Minibinder design against a pyridoxamine 5'-phosphate oxidase domain protein

The target was a pyridoxamine 5'-phosphate oxidase N-terminal domain-containing protein from Actinomycetes.

Target sequence: MSAPTFDLGSSEAPAEVVASRLETDIIGWLATVRRDGRLHAVPVWFLWWDGRVLVMSEPNTVKVANVRRDPAALFHLHADATGNGIVVLNGTAAISDRSFTEWLPQLRAAYSTKYADAMVNFGMGLDAIAEQYSTVIELTPQSLTAW

Starting binder: SITPDSIAIVSVGNFKDKYIDEDDPDKVTEEDLKKYRKLVSLASAYFSGKIPYEDVIDYVKEIR

All structures and binding outcomes here were predicted by a model, and none was measured experimentally.

Step 1 applied I2H+T3R+R64N to the starting binder, the first parent. I2 had grazed target I26, T3 had rested against target D117, A118 and N121, and R64 had contacted target F122 and M124. The variant underperformed badly in silico and had no reliable pose. Crowding at position 3 or losing arginine's reach at 64 may have contributed.

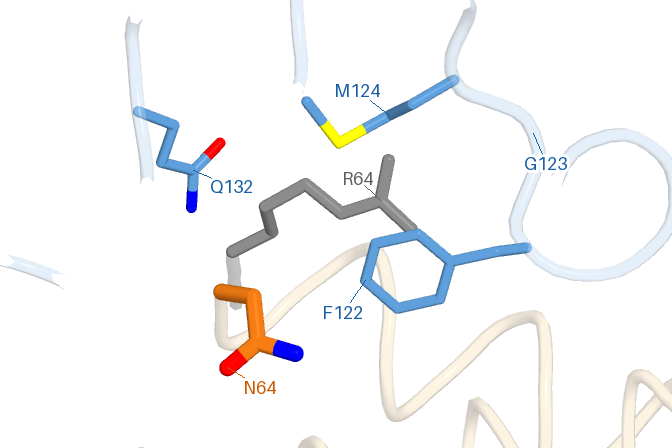
R64N overlaid on the parent's pose near target F122 and M124, with the old side chain gray, the new orange and target residues blue. These views use one predicted model apiece and draw its polar contacts as dashes; the text follows the consensus of the predictions, so the two can differ.

Step 2 tried Y53P+I57L+K61R in binder helix 3. Y53 had hydrogen-bonded to the target N121 backbone, I57 had packed against target F122, and K61 had brushed target F122 and G123. The calculation was about neutral, so the parent stayed. P53 made no lasting contact, but L57 met N121, R61 bonded to its backbone and binder V60 reached F122, perhaps compensating.

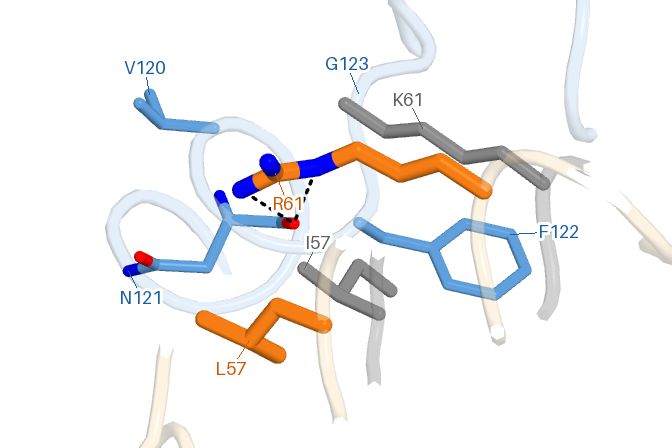
K61R and I57L beside target N121 and F122.

Step 3 made D17K+D23Y. D17 had hydrogen-bonded to target H40 and the V62 and K63 backbone, and formed a salt bridge with K63. D23 had paired with target R34. The changes were expected to reduce affinity sharply, and no trustworthy pose emerged. Removing two carboxylates that faced basic residues was a plausible cause.

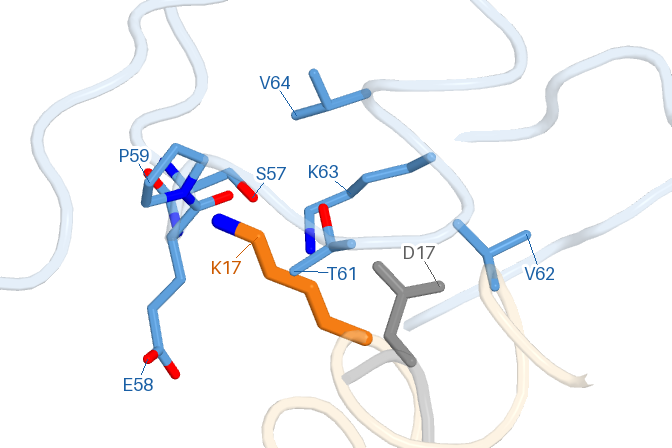
D17K overlaid on the parent's pose near target T61, V62 and K63.

Step 4 introduced I2P+Y53F, where I2 had grazed target I26 and Y53 had packed and hydrogen-bonded with target N121. The pair outperformed the parent in silico and was carried forward. F53 kept the packing without the hydrogen bond, suggesting that the hydroxyl was dispensable. P2 had no stable contact, though proline often suits a helix's start. Neither change was tested alone.

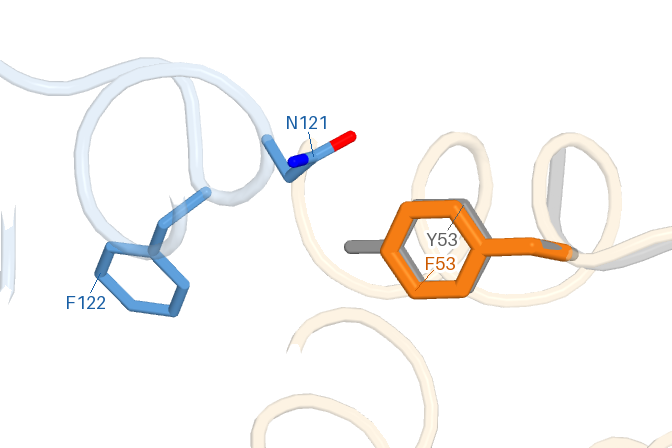
Y53F beside target N121 and F122.

Step 5 tested T3S+S6A+I7F in binder helix 1. T3 had touched target D117, A118 and N121; S6, target I26 and I27; and I7, target W45, A118, N121 and F122. The calculation disfavored the set. A6 kept its contacts, but S3 loosened and F7 retained only F122, so the ring may have been too bulky for that site.

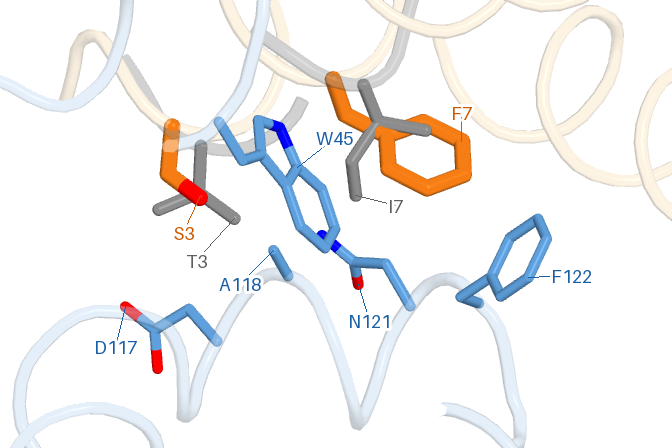
I7F and T3S among target W45, D117, A118, N121 and F122.

Step 6 was D17V+D24W. D17 had held its polar network around target H40 and K63, while D24 had only skimmed target R35. The variant fell far below the parent in silico and could not be placed confidently. Valine's side chain offers neither charge nor hydrogen bonds, which probably mattered.

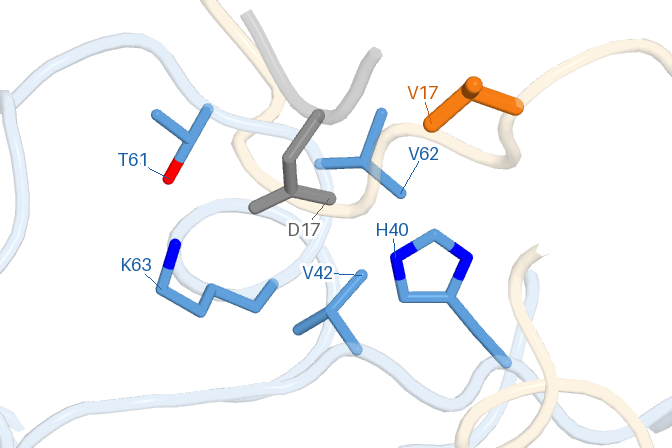
D17V overlaid on the parent's pose near target H40 and K63.

Step 7 combined T3H+I9W+K18Y+R64W. The old residues had respectively contacted target D117, A118 and N121; I27 and P43; E58, through a salt bridge; and F122 and M124. A large loss of affinity was predicted, with no dependable pose. Four aromatic rings may have overcrowded the interface while removing a charge pair.

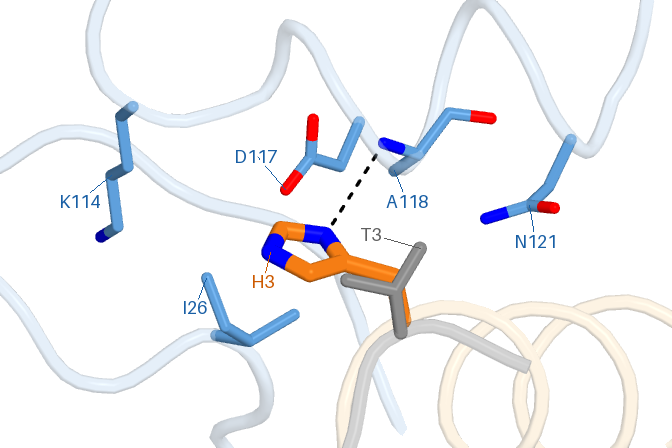
T3H near target D117, A118 and N121.

Step 8 made D5E+G13A. D5 had lacked a regular partner, and G13 had lightly touched target V42 and P43. The pair underperformed in silico. E5 stayed unengaged, while A13 packed against P43, binder V10 lost P43 and binder D17 lost V42. Even a methyl group may have wedged the helix away.

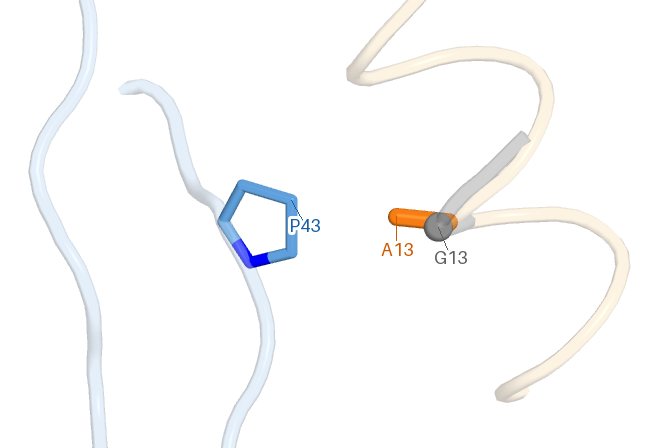
G13A beside target P43.

Step 9 tried T3S+S6A+I57K. T3 had lain against target D117, A118 and N121, S6 against target I26 and I27, and I57 against target F122. Affinity was expected to fall. S3 hydrogen-bonded to N121 and A6 kept its packing, but K57 left F122 for N121. That lost hydrophobic contact, or the two changes shared with step 5, could have been responsible.

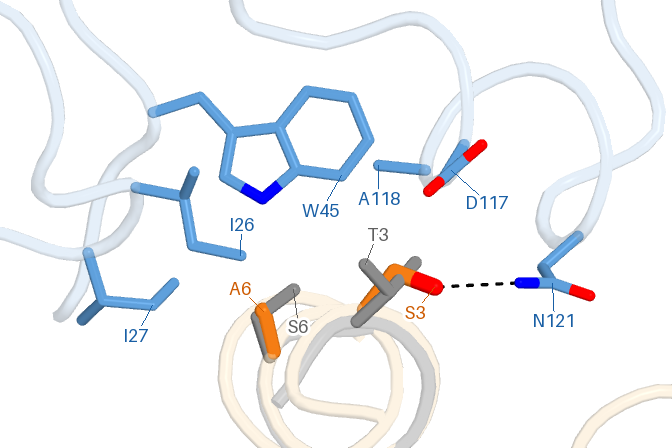
T3S and S6A near target I26, I27, D117 and N121.

Step 10 introduced V10T+D17Q+D21E+E22K. V10 had packed against target P43, V44 and W45, D17 had engaged target H40 and K63, D21 had touched target V62, and E22 had paired with target R34. The calculation strongly disfavored the variant and left its placement uncertain. Neutralizing position 17 and reversing the charge facing R34 were both possible causes.

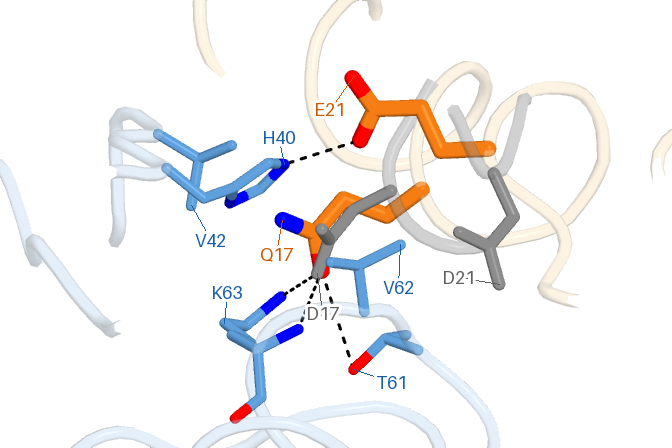
D17Q and D21E near target H40, V62 and K63.

Step 11 tested P4K+K16A+E22P+D24E. P4 and K16 had made no lasting contacts, E22 had paired with target R34, and D24 had skimmed target R35. The calculation favored this set, which became the parent. K4 packed against target N121, P22 rested on R34, E24 formed a salt bridge with R35, and A16 stayed free. Binder N14 also gained a hydrogen bond to target E58. The added contacts or a loop stiffened by proline may have helped.

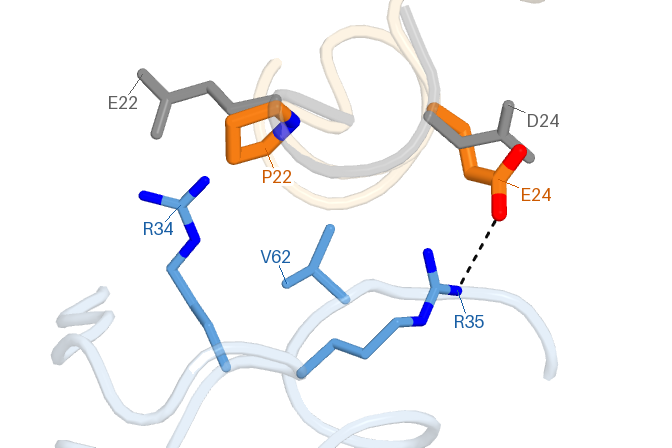
E22P and D24E beside target R34 and R35.

Step 12 was I7K+K18R. I7 had nestled among target W45, A118, N121 and F122, and K18 had paired with target E58. Predicted affinity dropped steeply, and no reliable pose was found. Burying a charge between aromatic residues was a likely cost, though R18 may have shared the blame.

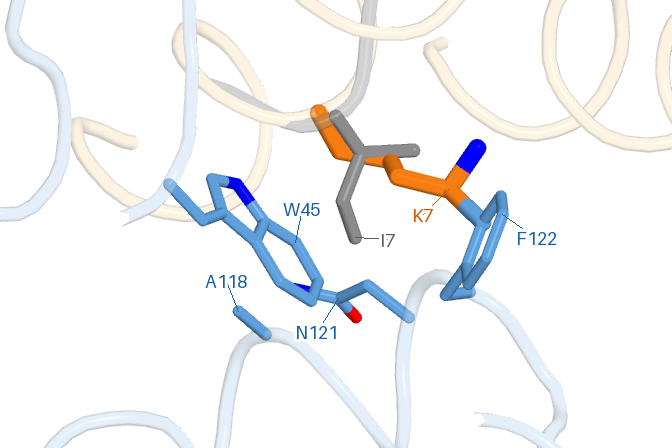
I7K among target W45, A118, N121 and F122.

Step 13 made D17Q+P22K, where D17 had bonded to target H40 and K63 and P22 had leaned on target R34. The variant greatly underperformed in silico, without a convincing pose. Glutamine was probably too long or too neutral to replace aspartate, and lysine may have repelled R34.

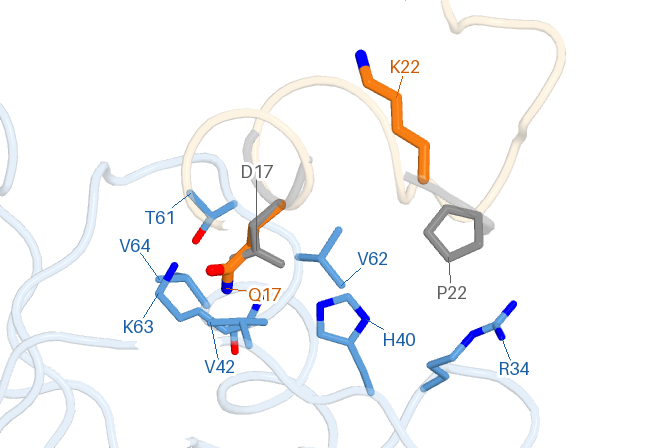
D17Q and P22K overlaid on the parent's pose near target R34, H40 and K63.

Step 14 combined D17L+K18L+F53S. D17 and K18 had formed salt bridges with target K63 and E58, and F53 had covered target N121. The set was heavily disfavored by the calculation, and its position was unresolved. Leucines could maintain neither bridge, which presumably compounded the loss of the ring.

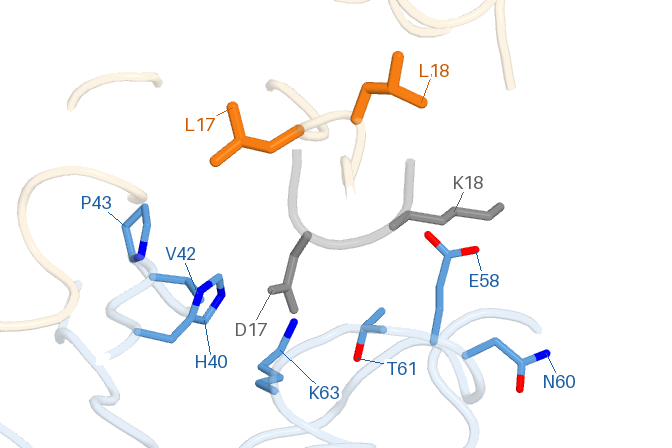
D17L and K18L overlaid on the parent's pose near target H40, E58 and K63.

Step 15 tried P2L+N14H+K18R. P2 had grazed target I26, while N14 and K18 had both engaged target E58. The changes were expected to reduce affinity substantially. L2 found no stable partner, H14 moved to target Y133, and R18 kept the salt bridge. Farther away, binder D23 lost its hydrogen bond to target R35 and binder R64 its packing on target F122, suggesting that the binder had shifted.

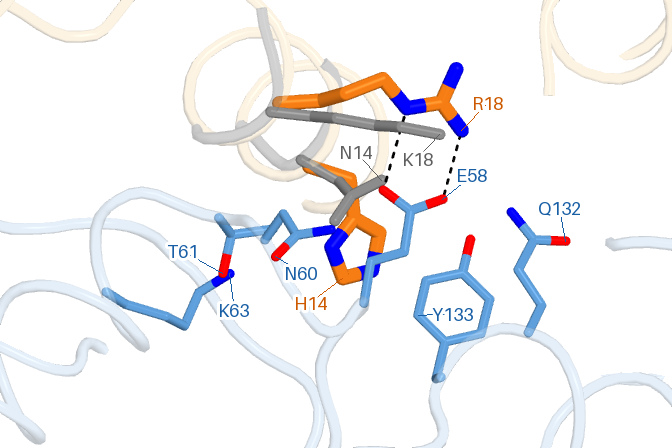
K18R and N14H near target E58 and Y133.

Step 16 introduced D23G+E24Q+I57V. D23 and E24 had formed salt bridges with target R34 and R35, and I57 had touched target F122. In silico, the variant underperformed by a wide margin. V57 kept its contact, but both bridges vanished, binder P22 left R34 and binder V10 left target P43. A less acidic, more flexible loop probably suited the arginines poorly.

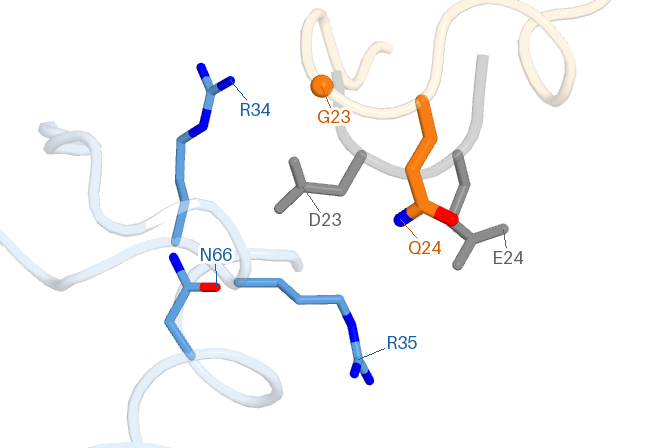
D23G and E24Q beside target R34 and R35.

Step 17 tested P2L+D17R+E24K. P2 had brushed target I26, and D17 and E24 had paired with target K63 and R35. The calculation went strongly against the variant and gave no credible pose. Both charge reversals faced basic target residues, making repulsion a likely reason.

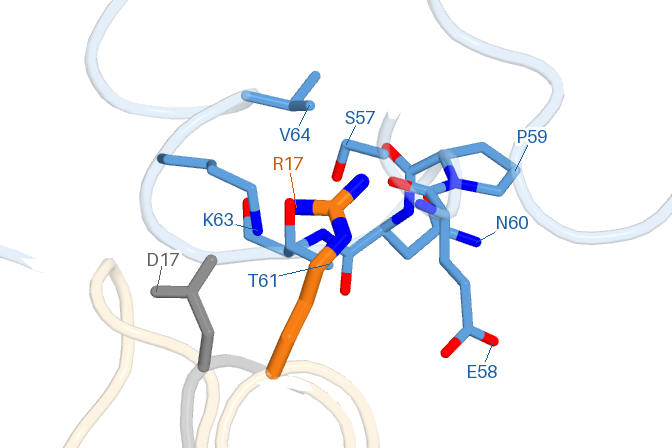
D17R overlaid on the parent's pose near target E58, T61 and K63.

Step 18 made I7V+E24I+Y59F. I7 had sat among target W45, A118, N121 and F122, E24 had paired with target R35, and Y59 had lacked a regular partner. The set was expected to enhance affinity and became the parent. V7 kept the same neighbors, while I24 and F59 made no lasting contact. Binder T3 gained a hydrogen bond to N121, and binder N14 switched its own from target E58 to Y133. The contacts did not clearly explain the gain, but the R35 salt bridge appeared dispensable.

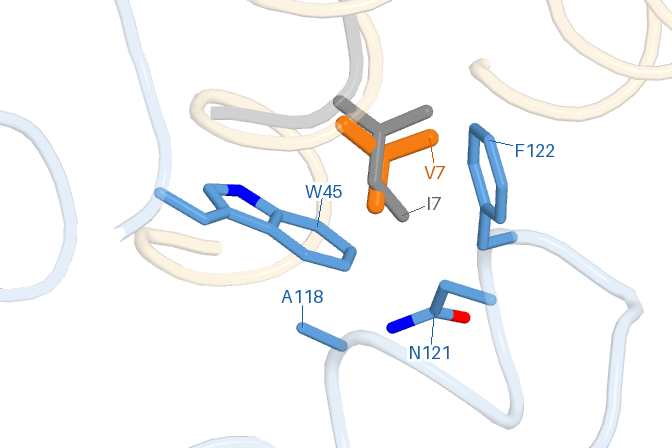
I7V among target W45, A118, N121 and F122.

Step 19 combined T3Y+K18H+F53G+K61V. T3 and F53 had both contacted target N121, K18 had paired with target E58, and K61 had skimmed target F122 and G123. The variant severely underperformed in silico and could not be positioned reliably. Bulk at position 3, a weakened charge pair or a helix loosened by glycine could each have contributed.

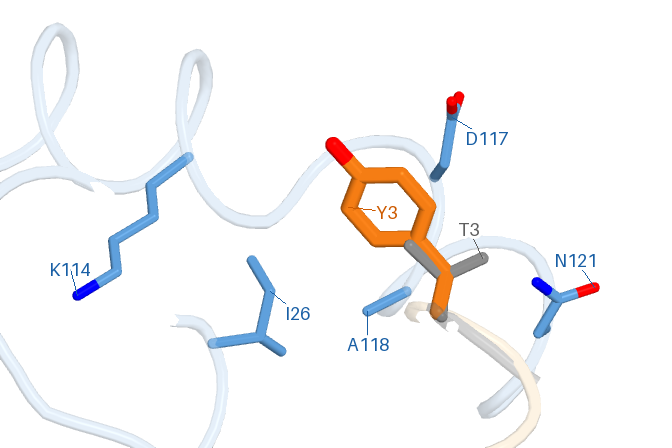
T3Y near target D117, A118 and N121.

The best design came from step 18 and carried I2P+P4K+I7V+K16A+E22P+D24I+Y53F+Y59F relative to the start. It far outperformed the starting binder in silico, with a confidently predicted interface.

Final binder: SPTKDSVAIVSVGNFADKYIDPDIPDKVTEEDLKKYRKLVSLASAYFSGKIPFEDVIDFVKEIR

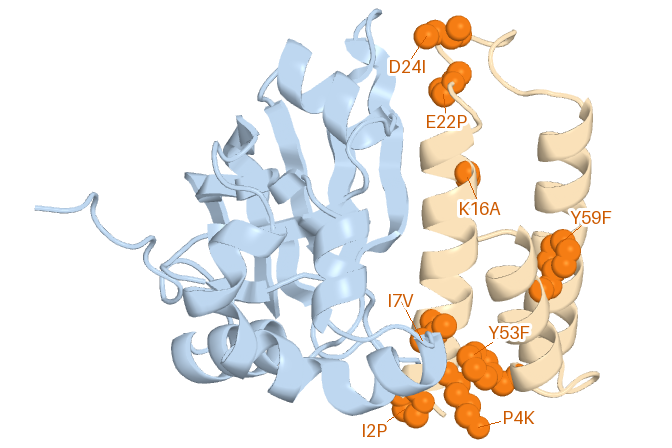
The final complex, with the target pale blue, the binder pale orange and side chains that differ from the start as orange spheres.

The predictions favored a binder whose first helix carried most of the interface. Compact hydrophobic residues suited it: V7 among target W45, A118 and F122, I9 on target I27 and P43, and V10 on target V44 and W45, with small T3, S6 and G13 alongside. Farther along, aspartate at 17 met target H40 and K63, and lysine at 18 met target E58. Every variant replacing either was strongly disfavored, although other changes were always present.

In the binder's loop, the favored arrangement put P22 and an acidic D23 against target R34 and R35, while position 24 needed no charge. Nonpolar F53 and I57 and the long side chain of R64 covered target N121, F122 and M124. Because all changes came in groups, the cautions remained inferences: the predictions argued against bulky residues at binder positions 3 and 9, a ring or charge at 7, added size at 13, and removal of the acids at 17 and 23.